Designing a minibinder against a DUF4825 protein

The target is a DUF4825 domain-containing protein from Bacillaceae, possibly a single domain of it.

Target sequence: MNKQFIFPILLFVFLLSACTSEDELSGQTFDVAYIPGPVSQEDFDNPNRYDSIMTLEFLDGKVITNSIDYKKGTYELIDDELIVHFESDNEYLKIEFKVNESDKDFSKYSATIHNAEYEITDTEQISRFKNLTNRLIKDMPIEFLREESL

Starting binder: SRRVSVARIMNIPGKRFVRNLKKVIPDEEIAKIFDDEDGELSEDLLEEVFKDVKEMFEEKLKKADGKERAYVEYNILFMSILLKNLDKFFENN

In silico complex, binder last:
């Protein structure tokens, strides 16, 4: 009797695990960066010439950025759309990246900033996100630089 | 027209922008942009420079392929973004 009940439980656990999507981002850290134009061909191919907008550390649906010095956010990757969402009691920031496989070995994605949404409730409080949002320009071409590309 | 420091254009240090520009346009055009002043430019001159650089890369695109095409397209896109956001260099916040 107990052995027959244990088998359905193990099968159910297996099915839950099989429904979990593999995540190509989890366990990785990227430097989201762009290279200021105009740029020479040599600089375009040089990872040391890129300027950081923010860092993103991905783990199992959660994302951390040290650029804001703030609590964890969430992310979702559906097809070629990567959505990153940060929220606090006072502020809300959502960034939508359109991503493609990068031709550069030092980068995971070549991407553009498709959209960035920012809201603040109490403008008299110190903003954590506002300086970052000034660097989030629609259609801006960016790269997700691999941490190990040092 | 308002004047803006090149030093802070799109979060780009001014010396880096000038160095980058010198790599992609002729020296005689550089001399027109920075003719004896304190390194500040009017909005109209910035717009003209951005348009001229964009047009130069658009001409290069006609013959570009492979890796050169990606590099040329990147510069066209970046200059377009600078042109679309030109007013942000002159607004007071």
């Amino acid at each position: 009797m107990n052995k027959q009940f244990i088998f359905p439980i193990l099968l159910f656990v297996f099915l839950l695990s099989a429904c979990t999507s593999e995540d190509e981002l989890s366990g990785q850290t990227f430097d989201v960066a762009y290279i200021p134009g105009p740029v020479s061909q040599e600089d375009f191919d040089n990872p040391n010439r890129y300027d950081s907008i923010m860092t993103l550390e991905f783990l199992d649906g959660k994302v951390i950025t040290n650029s804001i010095d703030y609590k964890k956010g969430t992310y979702e990757l559906i097809d070629d759309e990567l959505i990153v969402h940060f929220e606090s009691d006072n502020e809300y920031l959502k960034i939508e990246f359109k991503v493609n496989e990068s031709d550069k070995d030092f980068s995971k994605y070549s991407a553009t900033i498709h959209n960035a949404e920012y809201e603040i409730t109490d403008t008299e409080q110190i903003s954590r996100f506002k300086n970052l949002t000034n660097r989030l320009i629609k259609d801006m071409p960016i790269e997700f630089l691999r941490e190990e590309s040092l | 027209s308002r004047r803006v420091s090149v030093a802070r254009i799109m979060n780009i240090p001014g010396k880096r922008f000038v160095r980058n520009l010198k790599k992609v346009i002729p020296d005689e055009e550089i001399a027109k942009i920075f003719d004896d002043e304190d390194g500040e430019l009017s909005e109209d001159l910035l717009e003209e420079v951005f348009k001229d650089v964009k047009e130069m890369f658009e001409e290069k695109l006609k013959k570009a392929d492979g890796k050169e095409r990606a590099y040329v397209e990147y510069n066209i896109l970046f200059m377009s973004i600078l042109l679309k956001n030109l007013d942000k260099f002159f607004e007071n916040n």

Every structure and every effect on binding described here is computed, not measured.

Q: Should I expect the binder mutation N92D to leave predicted binding intact, or change it?

A: Leave it intact. Position 92 sits in the binder's tail and makes no steady target contact as either asparagine or aspartate, so the new charge has no obvious partner. The starting binder remains the working design.

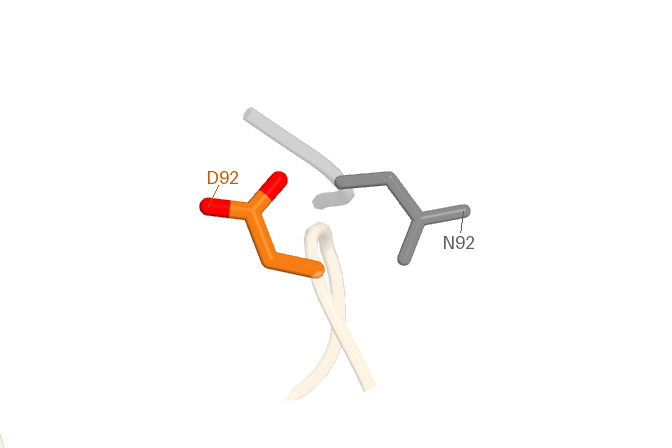
N92D, with no target residue near enough to draw; close-ups show the old side chain in gray, the new in orange and target residues in blue. Each close-up shows one of several predicted models, with close polar atoms joined by dashes; the text goes by what most predictions agree on, which may be fewer bonds.

Q: Does predicted binding survive G39A, E55K and I81V intact?

A: Yes, and it improves. Binder positions 39, in a loop, and 55, in helix 4, stay clear of the target. In helix 5, I81 only grazed the target's I137 and D139 to P141, whereas the shorter valine settles against D139 and M140. Binder F57 and A70 also gain contacts with target P38 and F44, respectively, while binder K23 loses its salt bridge to target D43. No single mutation can claim the credit, and all three enter the working design.

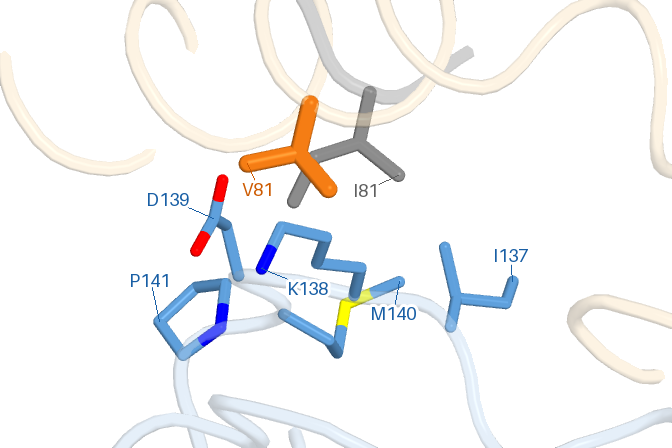
I81V beside target residues I137 to P141.

Q: Would E68K be a gain or a loss for predicted binding?

A: A gain. This helix 5 position just brushes the target's Q41 both before and after the charge reversal, so the contacts do not explain the improvement. K68 is carried forward.

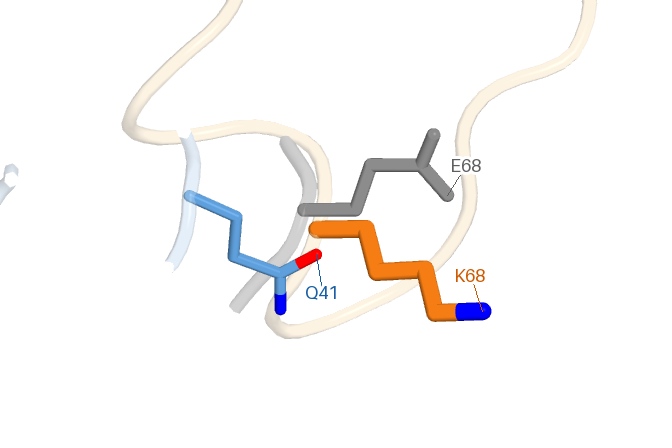
E68K beside target Q41.

Q: Give a verdict on N20A, Y71S and N92T: tighter, looser or the same predicted binding?

A: About the same. In binder helix 2, A20 keeps the contact with target P38 but cannot make the asparagine's hydrogen bond to the P36 backbone. In helix 5, Y71 lay against the target's S40, Q41 and F44; serine gives up S40 but adds hydrogen bonds to Q41. T92, in the tail, has no lasting contact. Losses and gains may offset each other, and the working design is unchanged.

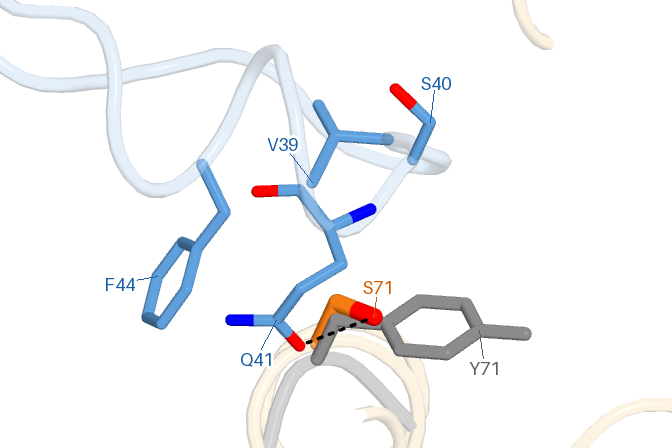
Y71S with target V39, S40, Q41 and F44.

Q: Should I expect F78Q to leave predicted binding intact, or change it?

A: Change it, for the worse. From helix 5, the F78 ring spans the target's Y34, P36, G37 and M140. Glutamine retains only G37 and M140, and a flexible polar chain is probably a poor cover for this largely nonpolar patch. F78 stays.

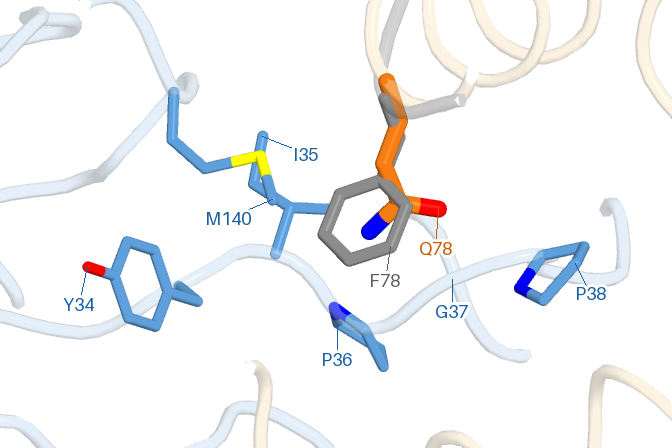
F78Q among target residues Y34 to P38 and M140.

Q: Does predicted binding survive I12E, R16L and L21M intact?

A: No, it weakens. In helix 1, I12 rested on the target's N134 and I137, and glutamate holds neither. In helix 2, R16 formed a salt bridge with target D51 and a hydrogen bond to the R49 backbone; leucine can do neither and touches only P36. M21 meets target P38 much as L21 did. The first two mutations are the likelier causes, though neither is tested alone. The variant is dropped.

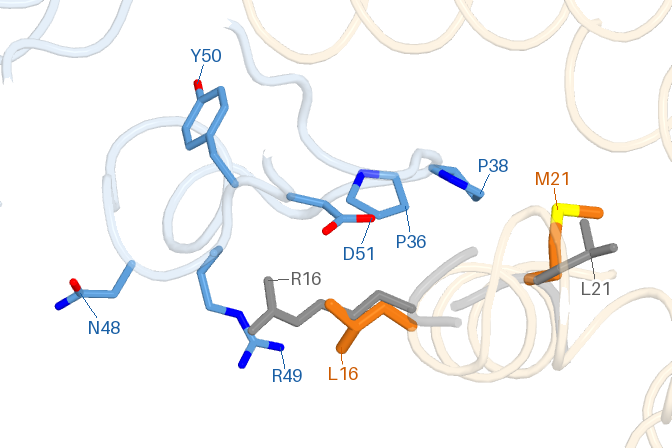
R16L and L21M with target P36, P38 and N48 to D51.

Q: Would M79F be a gain or a loss for predicted binding?

A: Neither one. M79, in helix 5, leans on the target's P38, and phenylalanine keeps that contact while also reaching G37. The site seems to accept either hydrophobic side chain without rewarding the extra bulk. The working design keeps methionine.

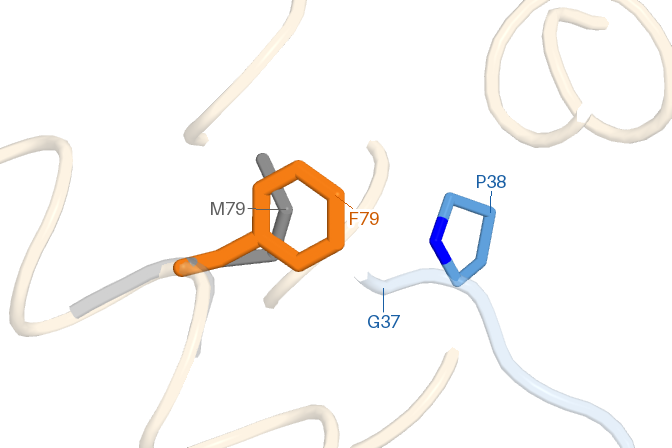
M79F beside target G37 and P38.

Q: Give a verdict on R8S, N20Y and K84H: tighter, looser or the same predicted binding?

A: Much the same. Y20 loses the hydrogen bond to the target's P36 backbone, but lies along P36, P38 and V39 and hydrogen bonds to D43. In helix 5, H84 gives up the lysine's salt bridge with target D139, and in helix 1, S8 loses a faint touch on target N134. The tyrosine may make up for these losses, or they may matter little. None is adopted.

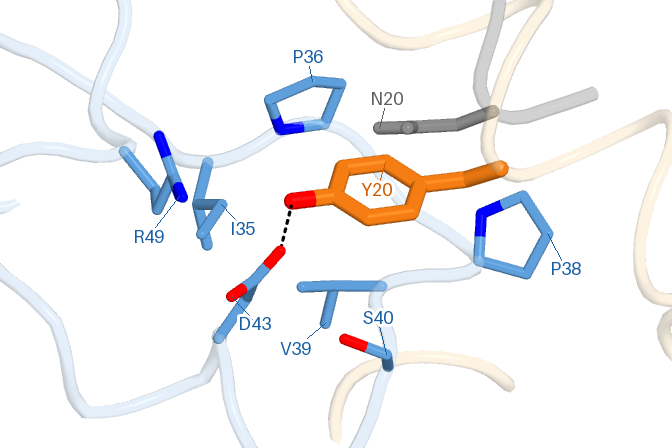
N20Y with target residues including P36, P38, V39 and D43.

Q: Should I expect P13I and K84E to leave predicted binding intact, or change it?

A: Change it, for the better. Position 13, in helix 1, keeps its backbone hydrogen bond to the target's Y34, and isoleucine adds hydrophobic packing against I137. K84E replaces the salt bridge to target D139 with a like-charge pairing, which would normally be unfavorable. The new packing is the more plausible source of the gain, but the pair is not separated. Both join the working design.

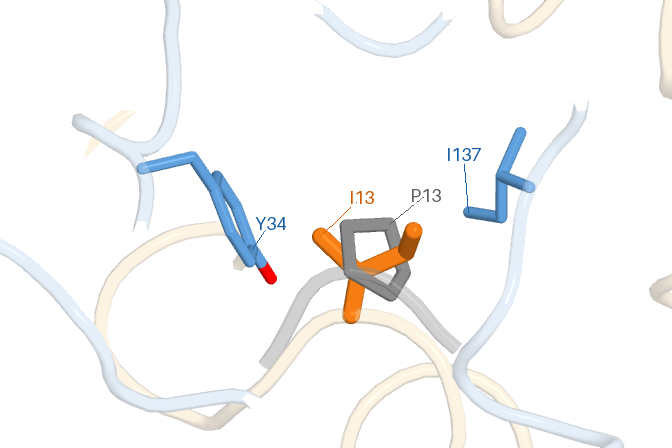
P13I with target Y34 and I137.

Q: Does predicted binding survive Y74S intact?

A: No, it weakens. Y74 reaches from helix 5 to the target's I35, V39, F44 and P141 and hydrogen bonds to the I35 backbone. Serine keeps only F44, and binder R16 also loses its salt bridge to target D51. The site appears to need tyrosine's pairing of a broad ring with a polar tip, and Y74 is retained.

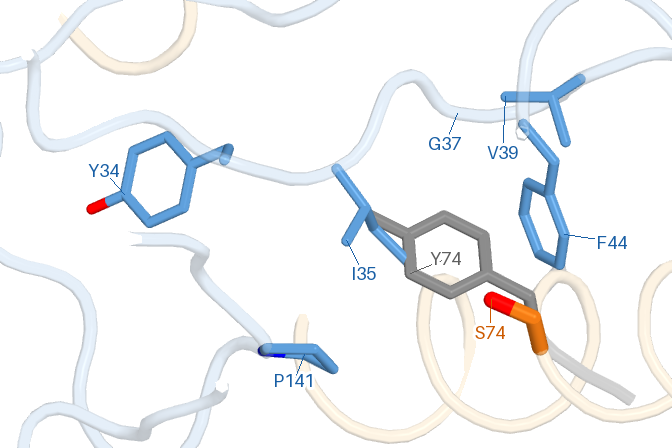
Y74S with target residues including I35, V39, F44 and P141.

Q: Would F78L, N85T and N93H be a gain or a loss for predicted binding?

A: A loss. L78 touches the target's M140 and P141 but leaves Y34, P36 and G37. Further along helix 5, T85 still meets target I137 but lacks the asparagine's hydrogen bond to the K138 backbone. At the binder's end, H93 only skims target K130, where N93 had packed. The blame cannot be divided, but together with F78Q this suggests that position 78 needs a ring's shape as well as nonpolar character. The variant is set aside.

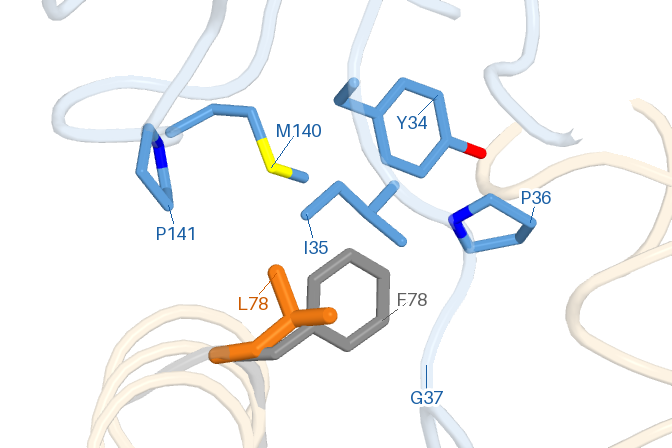
F78L among target residues Y34 to G37, M140 and P141.

Q: Give a verdict on P26V, E48K and M56Q: tighter, looser or the same predicted binding?

A: Essentially the same. Binder position 26 is in a loop, 48 and 56 are in helix 4, and none engages the target before or after, which fits the lack of effect. The working design stands.

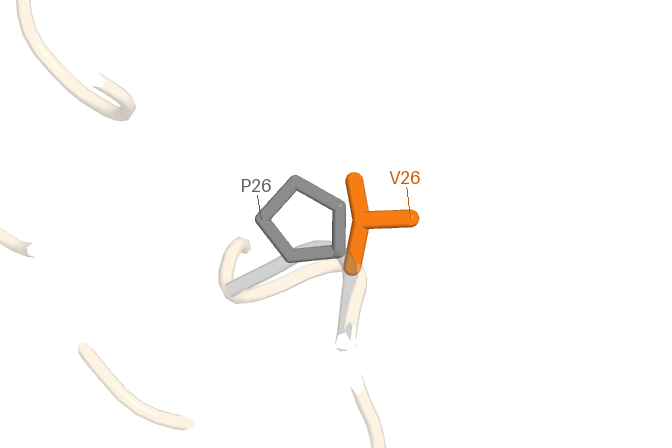
P26V, with no target residue close enough to be shown.

Q: Should I expect the reversal V81I to leave predicted binding intact, or change it?

A: Leave it intact. Isoleucine keeps the valine's contacts with target D139 and M140 and adds P141, which binder L77 stops touching. Either branched side chain seems to fit, which casts doubt on I81V as the source of the earlier gain. V81 stays.

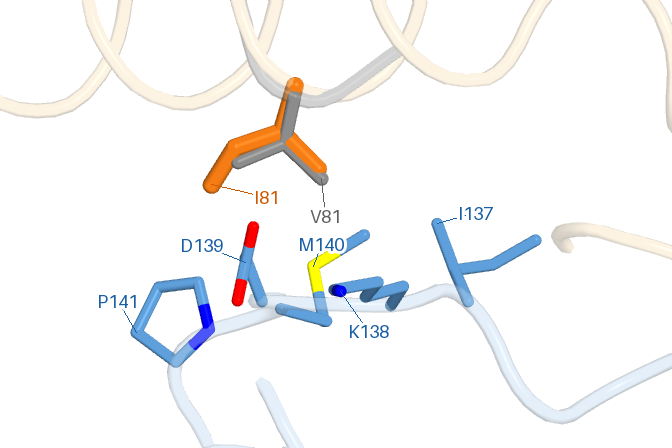
V81I beside target residues I137 to P141.

Q: Does predicted binding survive N20Q, A70F and Y74R intact?

A: No, it weakens sharply. R74, like serine before it, keeps only the target's F44, losing I35, V39, P141 and the backbone hydrogen bond. Q20 holds on to target P38 but not the bond to P36, and F70, in helix 5, meets target F44 as alanine did. Replacing Y74 probably contributes, since doing so alone was harmful, but the other mutations may deepen the loss. All are discarded.

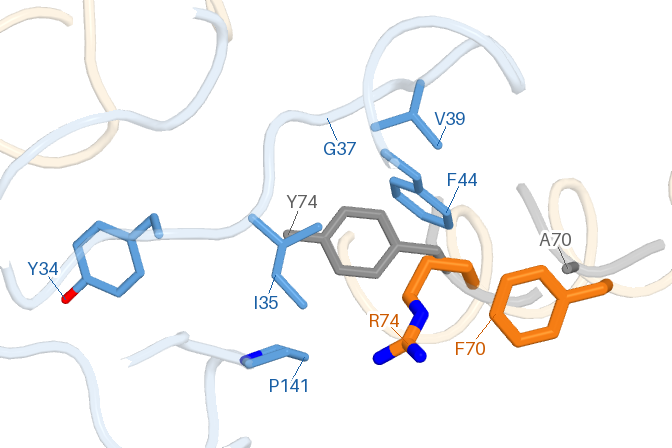
Y74R and A70F with target residues including I35, V39, F44 and P141.

Q: Would L86I be a gain or a loss for predicted binding?

A: Neither one. Although position 86 belongs to helix 5, neither of these similar side chains makes lasting contact with the target. L86 remains.

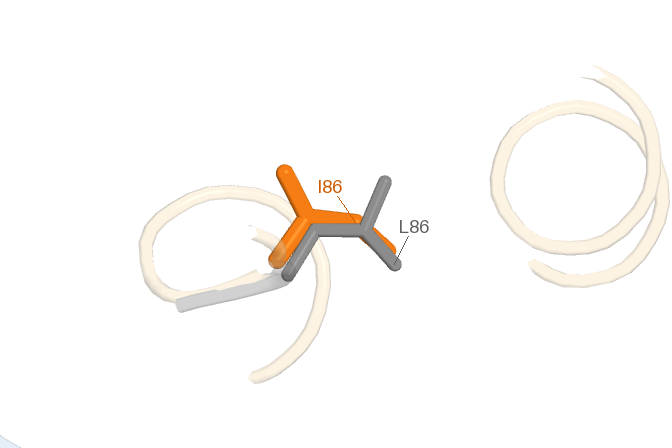
L86I, with no target residue within drawing range.

Q: Give a verdict on R8G, N20F and N93E: tighter, looser or the same predicted binding?

A: Far looser. F20 touches only the target's P38, with no hydrogen bond to P36 and no hydroxyl to offer D43. G8 loses a marginal contact with target N134, E93 leaves target K130, and binder L21 and M79 come away from P38. Similar losses around P36 and P38 were tolerated in the N20A variant, so the contacts do not fully explain the size of the drop. Glycine might also destabilize helix 1. The variant is not kept.

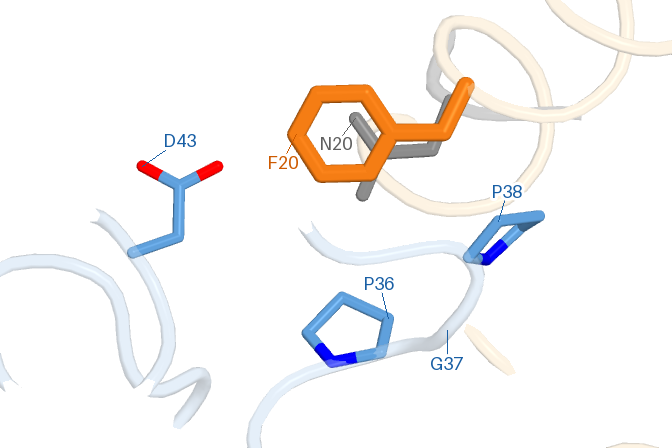
N20F with target P36, G37, P38 and D43.

Q: Should I expect K68E and F89L to leave predicted binding intact, or change it?

A: Leave it intact. Position 68 only brushes the target's Q41 with either charge, and position 89, in helix 5, has no steady contact with either side chain. Undoing E68K costs nothing evident here, so its earlier benefit may be fragile, or offset in this variant by F89L. The working design is unchanged.

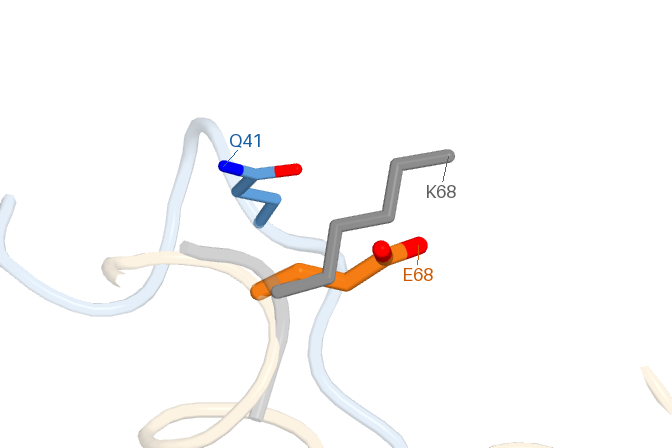
K68E beside target Q41.

The best design overall carries P13I, G39A, E55K, E68K, I81V and K84E. It is predicted to bind far better than the starting binder, and its interface is modelled with confidence.

Final binder: SRRVSVARIMNIIGKRFVRNLKKVIPDEEIAKIFDDEDAELSEDLLEEVFKDVKKMFEEKLKKADGKKRAYVEYNILFMSVLLENLDKFFENN

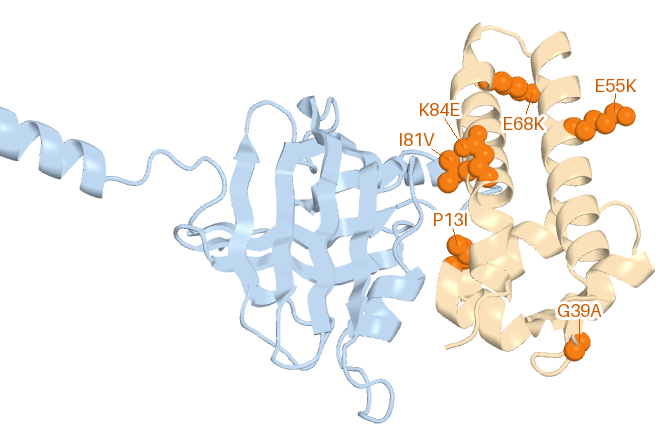
The final complex, with the target pale blue, the binder pale orange and side chains that differ from the start as orange spheres.

The predictions favor a binder that covers the target's Y34 to V39 stretch along with F44, M140 and P141. The clearest requirements are in binder helix 5: tyrosine at 74, to pack broadly and hydrogen bond to the target's I35 backbone, and phenylalanine at 78. Around them, binder L21, V24, F57 and M79 give target P38 a hydrophobic surround, and N75 hydrogen bonds to the target's V39 backbone.

With support only from combined mutations, the predictions also favor isoleucine at binder positions 12 and 13 against target I137, arginine at 16 for target D51, and asparagine at 85 for the target's K138 backbone. Asparagine is the cautious choice at binder position 20, where results are mixed. Position 79 accepts methionine or phenylalanine, 81 accepts valine or isoleucine, and a salt bridge from 84 to target D139 appears dispensable.

Avoid replacing the rings at binder positions 74 and 78 with smaller or flexible side chains, and be wary of removing the R16 charge or putting an acid at 12. Mutations away from the interface mostly leave predicted binding where it was.